# Substitutions in a minibinder against the transcriptional regulator Hpr

The surface covered by this binder was a patch of short helices, a strand and neighbouring loops on Hpr, an HTH-type transcriptional regulator from Bacillales. The binder was a helical protein of 69 residues that faced the patch with its second and third helices. Every structure and binding outcome here was predicted by computation, and none was measured.

Target sequence: MDHQIPCSLKQSVMFSHKVAQLSKALWKSVEKDWQTWIKPFDLNINEHHILWIAYHLDGASISDIAKFGVMHVSTAFNFSKKLEERGLLVFSKKENDKRNTYVCLTKEGQELFLQTLEAYEPTTYGVYEGALPIRNLYGKFPEFSELISIVRHIYGPDFVEMFEETLHKFDEEFTEQEGKLVKKK

Starting binder: HLTPAEQEFADLLVEFKAAAQKYLEEGTPATKEDLENVFVQIADVAAADKTLSPRLEVVAKEVEDVLNQ

Folding the sequences together gives this model.
Amino acid sequence: MDHQIPCSLKQSVMFSHKVAQLSKALWKSVEKDWQTWIKPFDLNINEHHILWIAYHLDGASISDIAKFGVMHVSTAFNFSKKLEERGLLVFSKKENDKRNTYVCLTKEGQELFLQTLEAYEPTTYGVYEGALPIRNLYGKFPEFSELISIVRHIYGPDFVEMFEETLHKFDEEFTEQEGKLVKKK
Amino acid sequence: HLTPAEQEFADLLVEFKAAAQKYLEEGTPATKEDLENVFVQIADVAAADKTLSPRLEVVAKEVEDVLNQ
């Protein structure tokens, strides 16, 4: 019944420390480069993440933004309100889901998000540069399947499904022409 | 003496306490989502009536404390 291999205290400390070091290093690198990327648009990372989520999911509830954006629900609400004050999104209720408050991008919000995509520079991203030797060797970027399994356990399958959906929507909608991301339609 | 907004806020606080207790007892994704949804309803009422802003700040801190357990 039980396939447990006992984990010593020493093994658990070594594992937890390795995860802590790697995740902190990766996030600090991404955090710096992401903020630098979006600074010209007067956005912080949480605001840009809300735009990404709402764009690709054609609207999102505040609760889903908090979950997928890895932020407190109060943070998701407050930054969504700030984006609304800038005219970039609107709050609404759906007839068939009165318990959830949804946000949808305005035309201006969609246009600003698209401008951020146009401004993206992969060579300014440390993690992209660090992954290039791996991609050159194996023909693709790392899949991170073990990391995804751990994150699925912590945040649930819906987190992973939502993450995969936004990437799928991006892949469906955008292509590259002359070094720029453009909508296929 | 309560305005409609103050009454709605008070009613939602009762729901908030119940949802917070259920989350602390069960700790499931569903109970987390229910608690977050009640908080958003409270925040919505307070957004329409600025006299409630100080009370909203207290609730916002409480939801963060509960979710960080």

At the start, binder helix 2 laid Phe39, Val40 and Ala43 against a surface that included the target's Ile62, Val73 and Phe77. Binder helix 3 brought Val63 and Glu64 to the target's His72, Val73 and Ser74. Each mutant was made from the best design so far, the incumbent, and compared with it.

## E33S

The prediction was that E33S might render the binder less potent than the starting design. Binder Glu33 had sat near the target's Asp64, so removing a like charge could have looked helpful. Yet the mutant could not be placed reliably on the target, a result the contacts did not explain.

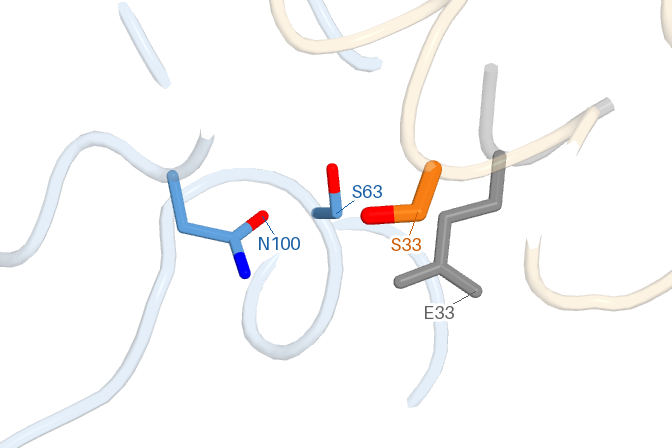
E33S is shown near target Ser63 and Asn100, with the old side chain gray, the new one orange and target residues blue. Here and below, any dashes link polar atoms that lie close in one sampled model; the description keeps to bonds found in a majority of the models.

## L56Y/E64D

With L56Y/E64D in place, predicted binding rose. On binder helix 3, Leu56 had made no lasting contact, whereas Tyr56 lay against the target's Asn78 and hydrogen-bonded to it. The shorter binder Asp64 kept the glutamate's contact with target His72 and its hydrogen bond to Ser74, and binder Asn37 gained a contact with target Arg99. Tyrosine's reach and hydroxyl offered a plausible reason, although the substitutions were not separated. Both were carried forward.

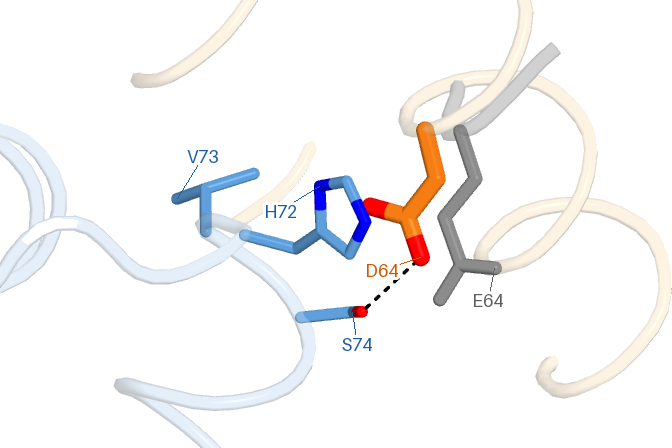
E64D is shown with target His72, Val73 and Ser74.

## V40S

When V40S was modeled, the complex was severely destabilized. Binder Val40, on helix 2, had nestled among the target's Ile62, Phe77 and Thr101, and with serine no convincing arrangement emerged. A small polar side chain probably left this largely greasy pocket poorly filled.

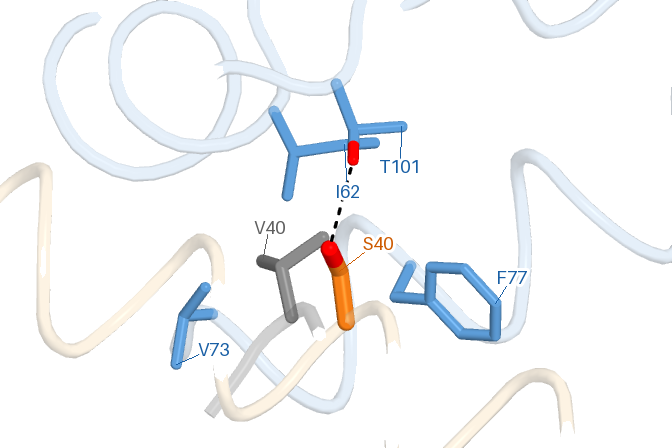
V40S is shown with target Ile62, Val73, Phe77 and Thr101.

## F39W

As for F39W, predicted binding suffered badly. Binder Phe39 had rested on the target's Val73 and Ser74, while the tryptophan mutant found no dependable fit. Both side chains are aromatic, so the likely difficulty was the larger ring.

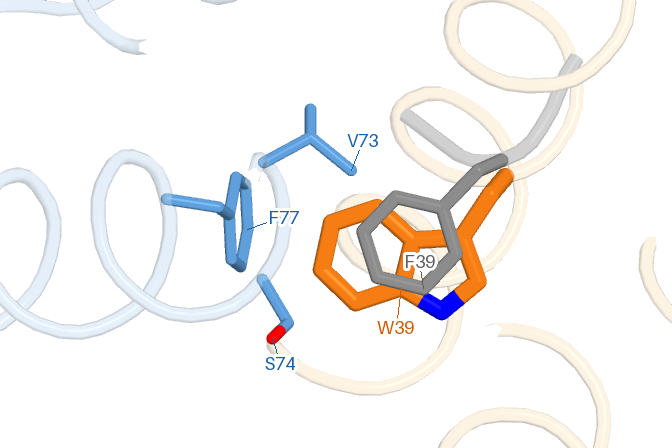
F39W is shown with target Val73, Ser74 and Phe77.

## E33R/E36S

For E33R/E36S, the computed verdict was destabilizing. On helix 2, binder Glu36 had hydrogen-bonded to target Ser63 and leaned on Val73, but serine only grazed them. Binder position 33 traded a faint contact with target Asn100 for one with Ser63. Lost reach at position 36 may have been responsible, though the arginine could have contributed.

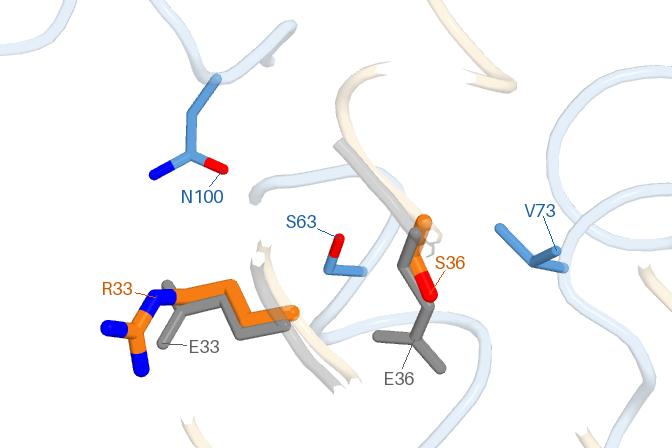
E33R/E36S is shown with target Ser63, Val73 and Asn100.

## A43I/A47K

Modeling suggested that A43I/A47K might make the binder far less potent than the incumbent. Binder Ala43 had sat against target Phe77, and Ala47, a helical turn along, had brushed target Phe77 and Lys81. The mutant's placement became uncertain. Isoleucine may have crowded the ring, the new lysine may have repelled Lys81, or both.

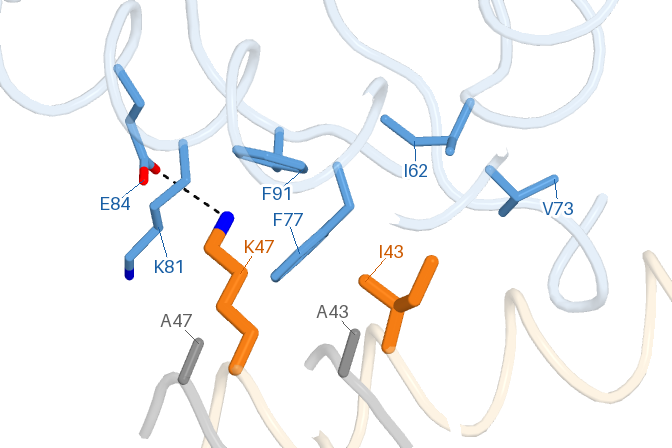
A43I/A47K is shown with target residues including Phe77, Lys81 and Phe91.

## V59A/V66F

With V59A/V66F in place, predicted binding fell. Neither of these helix 3 positions held a consistent contact with the target, before or after, so the interface gave no explanation. A change in the binder's own packing was one possibility.

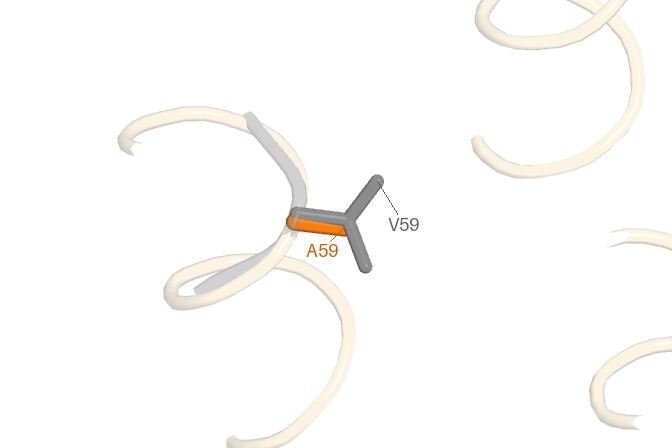
V59A is shown, with no target residue close enough to draw.

## E36K

When E36K was modeled, the complex was destabilized. Binder Lys36 still lay against target Val73 but lacked the hydrogen bond to Ser63, which binder Glu33 took up. Binder Asn37 also lost its hold on target Arg99 and Asn100. Length alone was apparently insufficient at position 36, where glutamate can also accept a hydrogen bond from a hydroxyl.

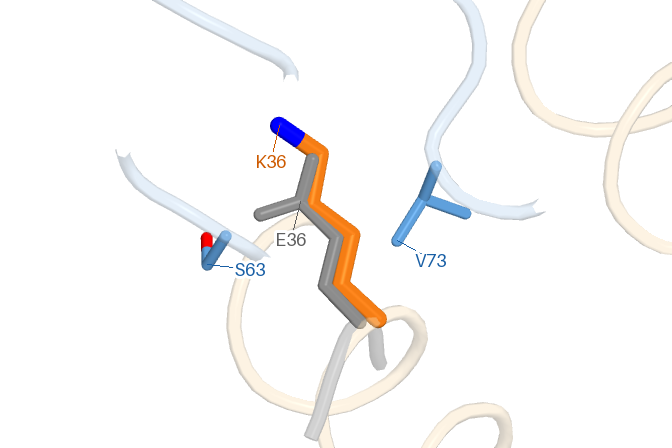
E36K is shown with target Ser63 and Val73.

## Y56L/V63F

In the case of Y56L/V63F, predicted binding suffered greatly. Binder Tyr56 had bonded to target Asn78, and binder Val63 had touched target Val73, but the mutant had no trustworthy bound position. Helix 3 had lost a hydrogen-bonding group and gained bulk at once, and either could have mattered.

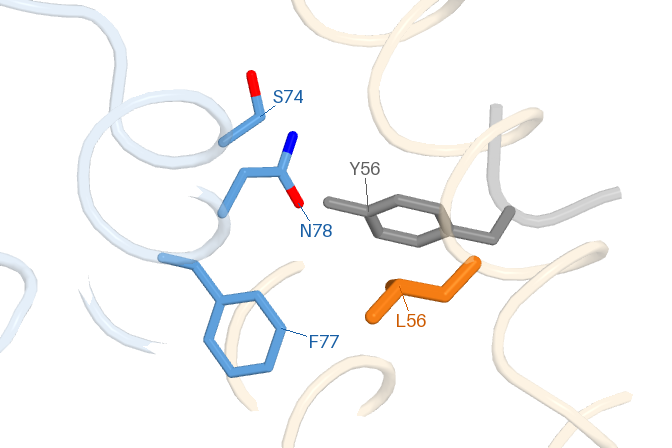
Y56L is shown with target Ser74, Phe77 and Asn78.

## N37D/V40M

The mutant N37D/V40M was computed to be destabilizing. Binder Asn37 had touched target Arg99 and hydrogen-bonded to Asn100, while binder Val40 had occupied the pocket beside target Ile62. Afterwards the complex was too uncertain to assign contacts. Aspartate cannot donate a hydrogen bond as an amide does, and methionine may have been too long, but their effects could not be separated.

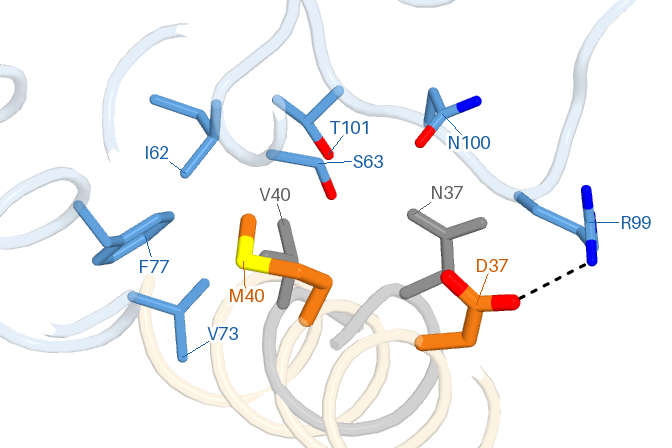
N37D/V40M is shown with target residues including Ile62, Phe77, Arg99 and Asn100.

## D34L/D64R

By prediction, D34L/D64R might leave the binder much less potent than the incumbent. Binder Asp34 had skimmed target Arg99, and binder Asp64 had engaged target His72 and Ser74. Without these acids, no reliable complex appeared. Leucine may have forfeited an attraction to Arg99, and the long, positive arginine may have fitted poorly where a short hydrogen-bond acceptor had been.

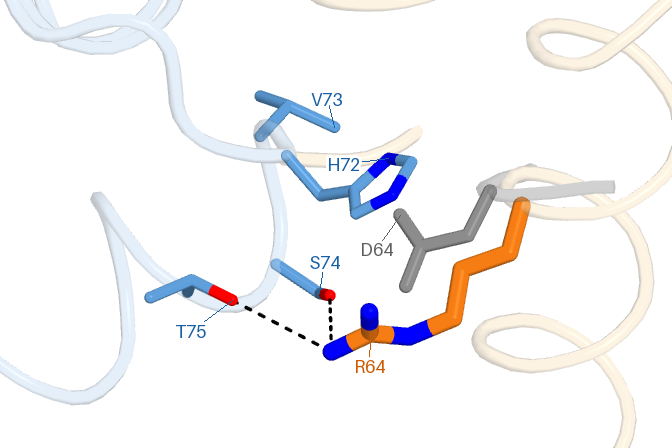
D64R is shown with target His72, Val73, Ser74 and Thr75.

## V63F

With V63F alone in place, predicted binding fell. Binder Phe63 reached target His72 as well as Val73. Elsewhere, binder Gln41 bonded to the backbone of target Arg99, and binder Asp44 met target Phe77. However, binder Tyr56 lost its hydrogen bond, binder Asp64 lost both target partners, and binder Glu33 approached the like charge of the target's Asp64. The ring seemed to shift the binder, exchanging good contacts for poorer ones. The larger fall with Y56L/V63F suggested that Tyr56 had value of its own.

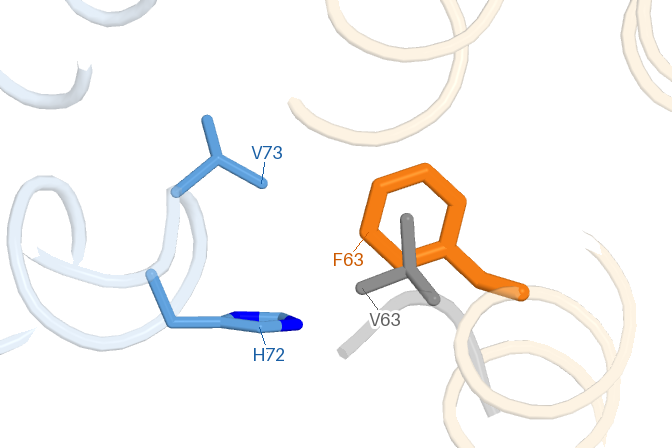
V63F is shown with target His72 and Val73.

## N68D

When N68D was modeled, the complex was stabilized. Near the end of helix 3, binder Asn68 had already hydrogen-bonded to target His72. Aspartate kept that bond and also settled against the histidine, perhaps because a carboxylate made a better partner for a ring that can donate a hydrogen bond and carry positive charge. N68D joined L56Y/E64D in the incumbent.

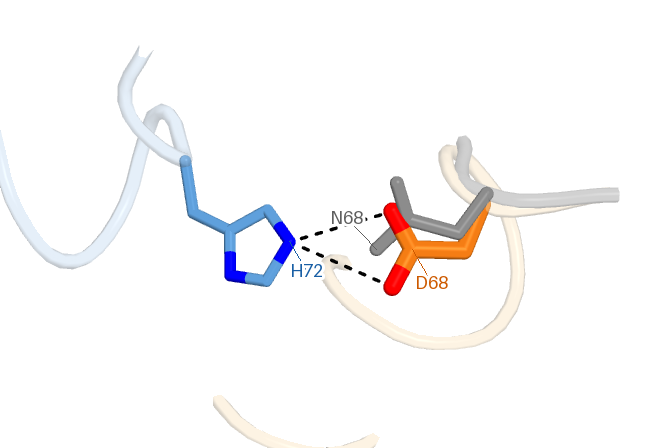
N68D is shown with target His72.

## L67V

As for L67V, predicted binding was essentially unaffected. Binder Leu67 had only glanced off target Val73, and the shorter valine made no persistent contact, so there was probably little to lose. The incumbent kept its leucine.

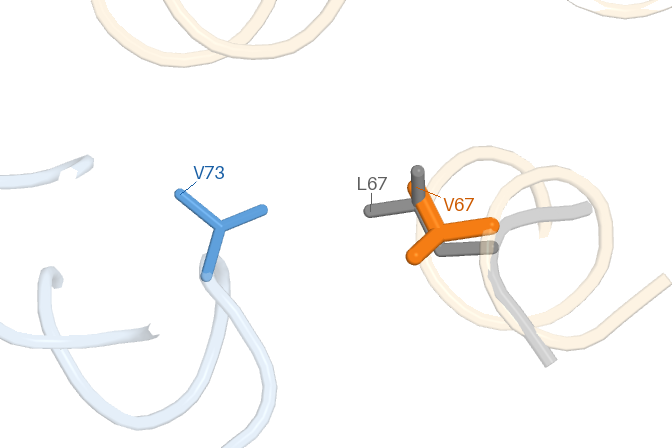
L67V is shown with target Val73.

## N37Q/Y56H

For N37Q/Y56H, the computed verdict was strongly destabilizing. Binder Gln37 touched and hydrogen-bonded to both target Arg99 and Asn100, a richer set of contacts than asparagine had made. Binder His56, however, lost the tyrosine's grip on target Asn78. Histidine may have been too short, although a cost from the longer glutamine could not be excluded.

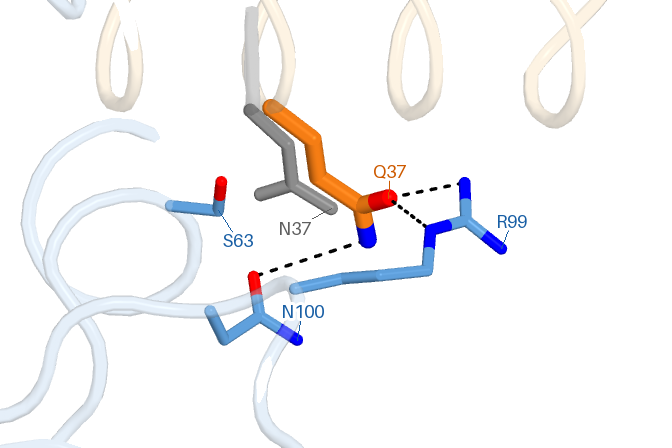
N37Q is shown with target Ser63, Arg99 and Asn100.

## D44M

The model indicated that D44M might render the binder more potent than the incumbent. On helix 2, binder Asp44 had hardly reached target Phe77 and Thr101, whereas methionine lay against target Phe77 and Phe91. A flexible nonpolar chain probably suited those aromatic rings better than a charge that prefers water. D44M was carried forward.

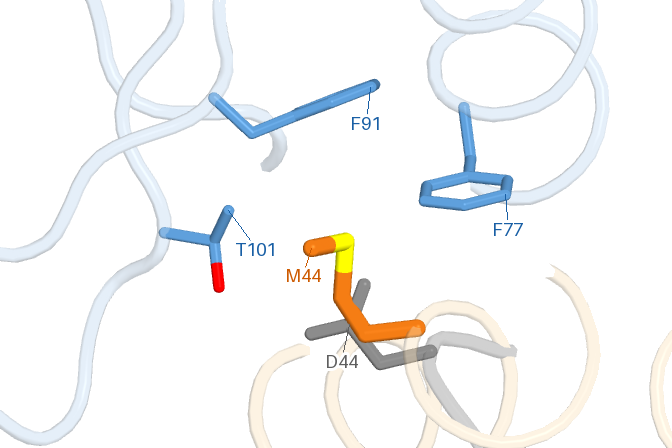
D44M is shown with target Phe77, Phe91 and Thr101.

## V14P

With V14P in place, predicted binding stayed about level. Position 14 lay on binder helix 1, and neither side chain engaged the target. Proline usually disrupts helices, so this result was little assurance about the fold. The substitution was not retained.

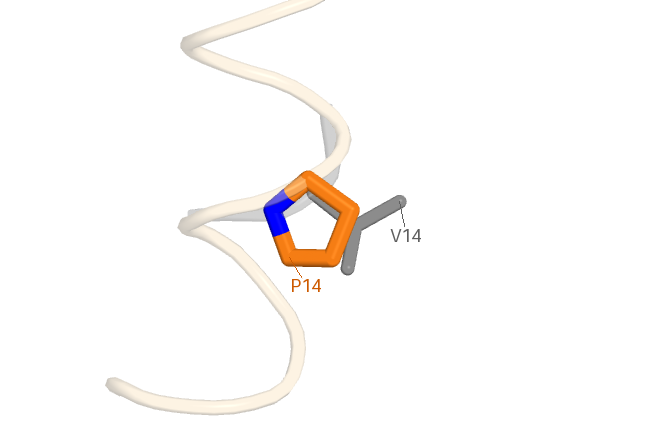
V14P is shown, with no target residue near enough to draw.

## L56Y/E64D/N68D/D44M

The best design of the series carried these four substitutions. Its predicted binding was far better than that of the start, and its interface was modeled with confidence.

Final binder: HLTPAEQEFADLLVEFKAAAQKYLEEGTPATKEDLENVFVQIAMVAAADKTLSPRYEVVAKEVDDVLDQ

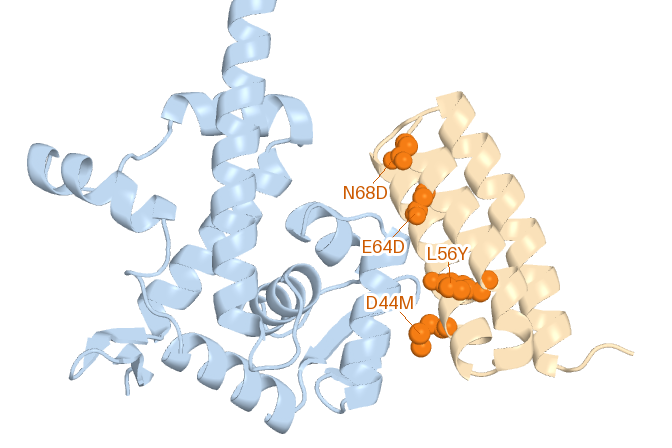
The whole final complex is shown with the target pale blue, the binder pale orange and the side chains changed by L56Y/E64D/N68D/D44M as orange spheres.

## What Hpr wanted from a binder

On binder helix 2, the predictions favored a closely fitted nonpolar core: Phe39 on target Val73 and Ser74, compact Val40 against target Ile62 and Thr101, small Ala43 on target Phe77, and flexible Met44 across target Phe77 and Phe91. On helix 3, the modest size of binder Val63 suited target Val73.

Around that core, they favored polar groups of suitable reach. Binder Glu36 hydrogen-bonded to target Ser63, binder Asn37 to target Asn100, and binder Tyr56 to target Asn78. The binder's Asp64 and Asp68 served the target's His72, with Asp64 also bonding to Ser74, and binder Asp34 formed a salt bridge with target Arg99 in the final model.

They disfavored serine at binder position 33 or 40, extra bulk at 39 or 63, and lysine at 36. Paired substitutions warned, less directly, against enlarging the alanines at 43 and 47, replacing Tyr56, or giving up the acids at 34 and 64. Added contacts accompanied better predicted binding only where the existing hydrogen bonds survived.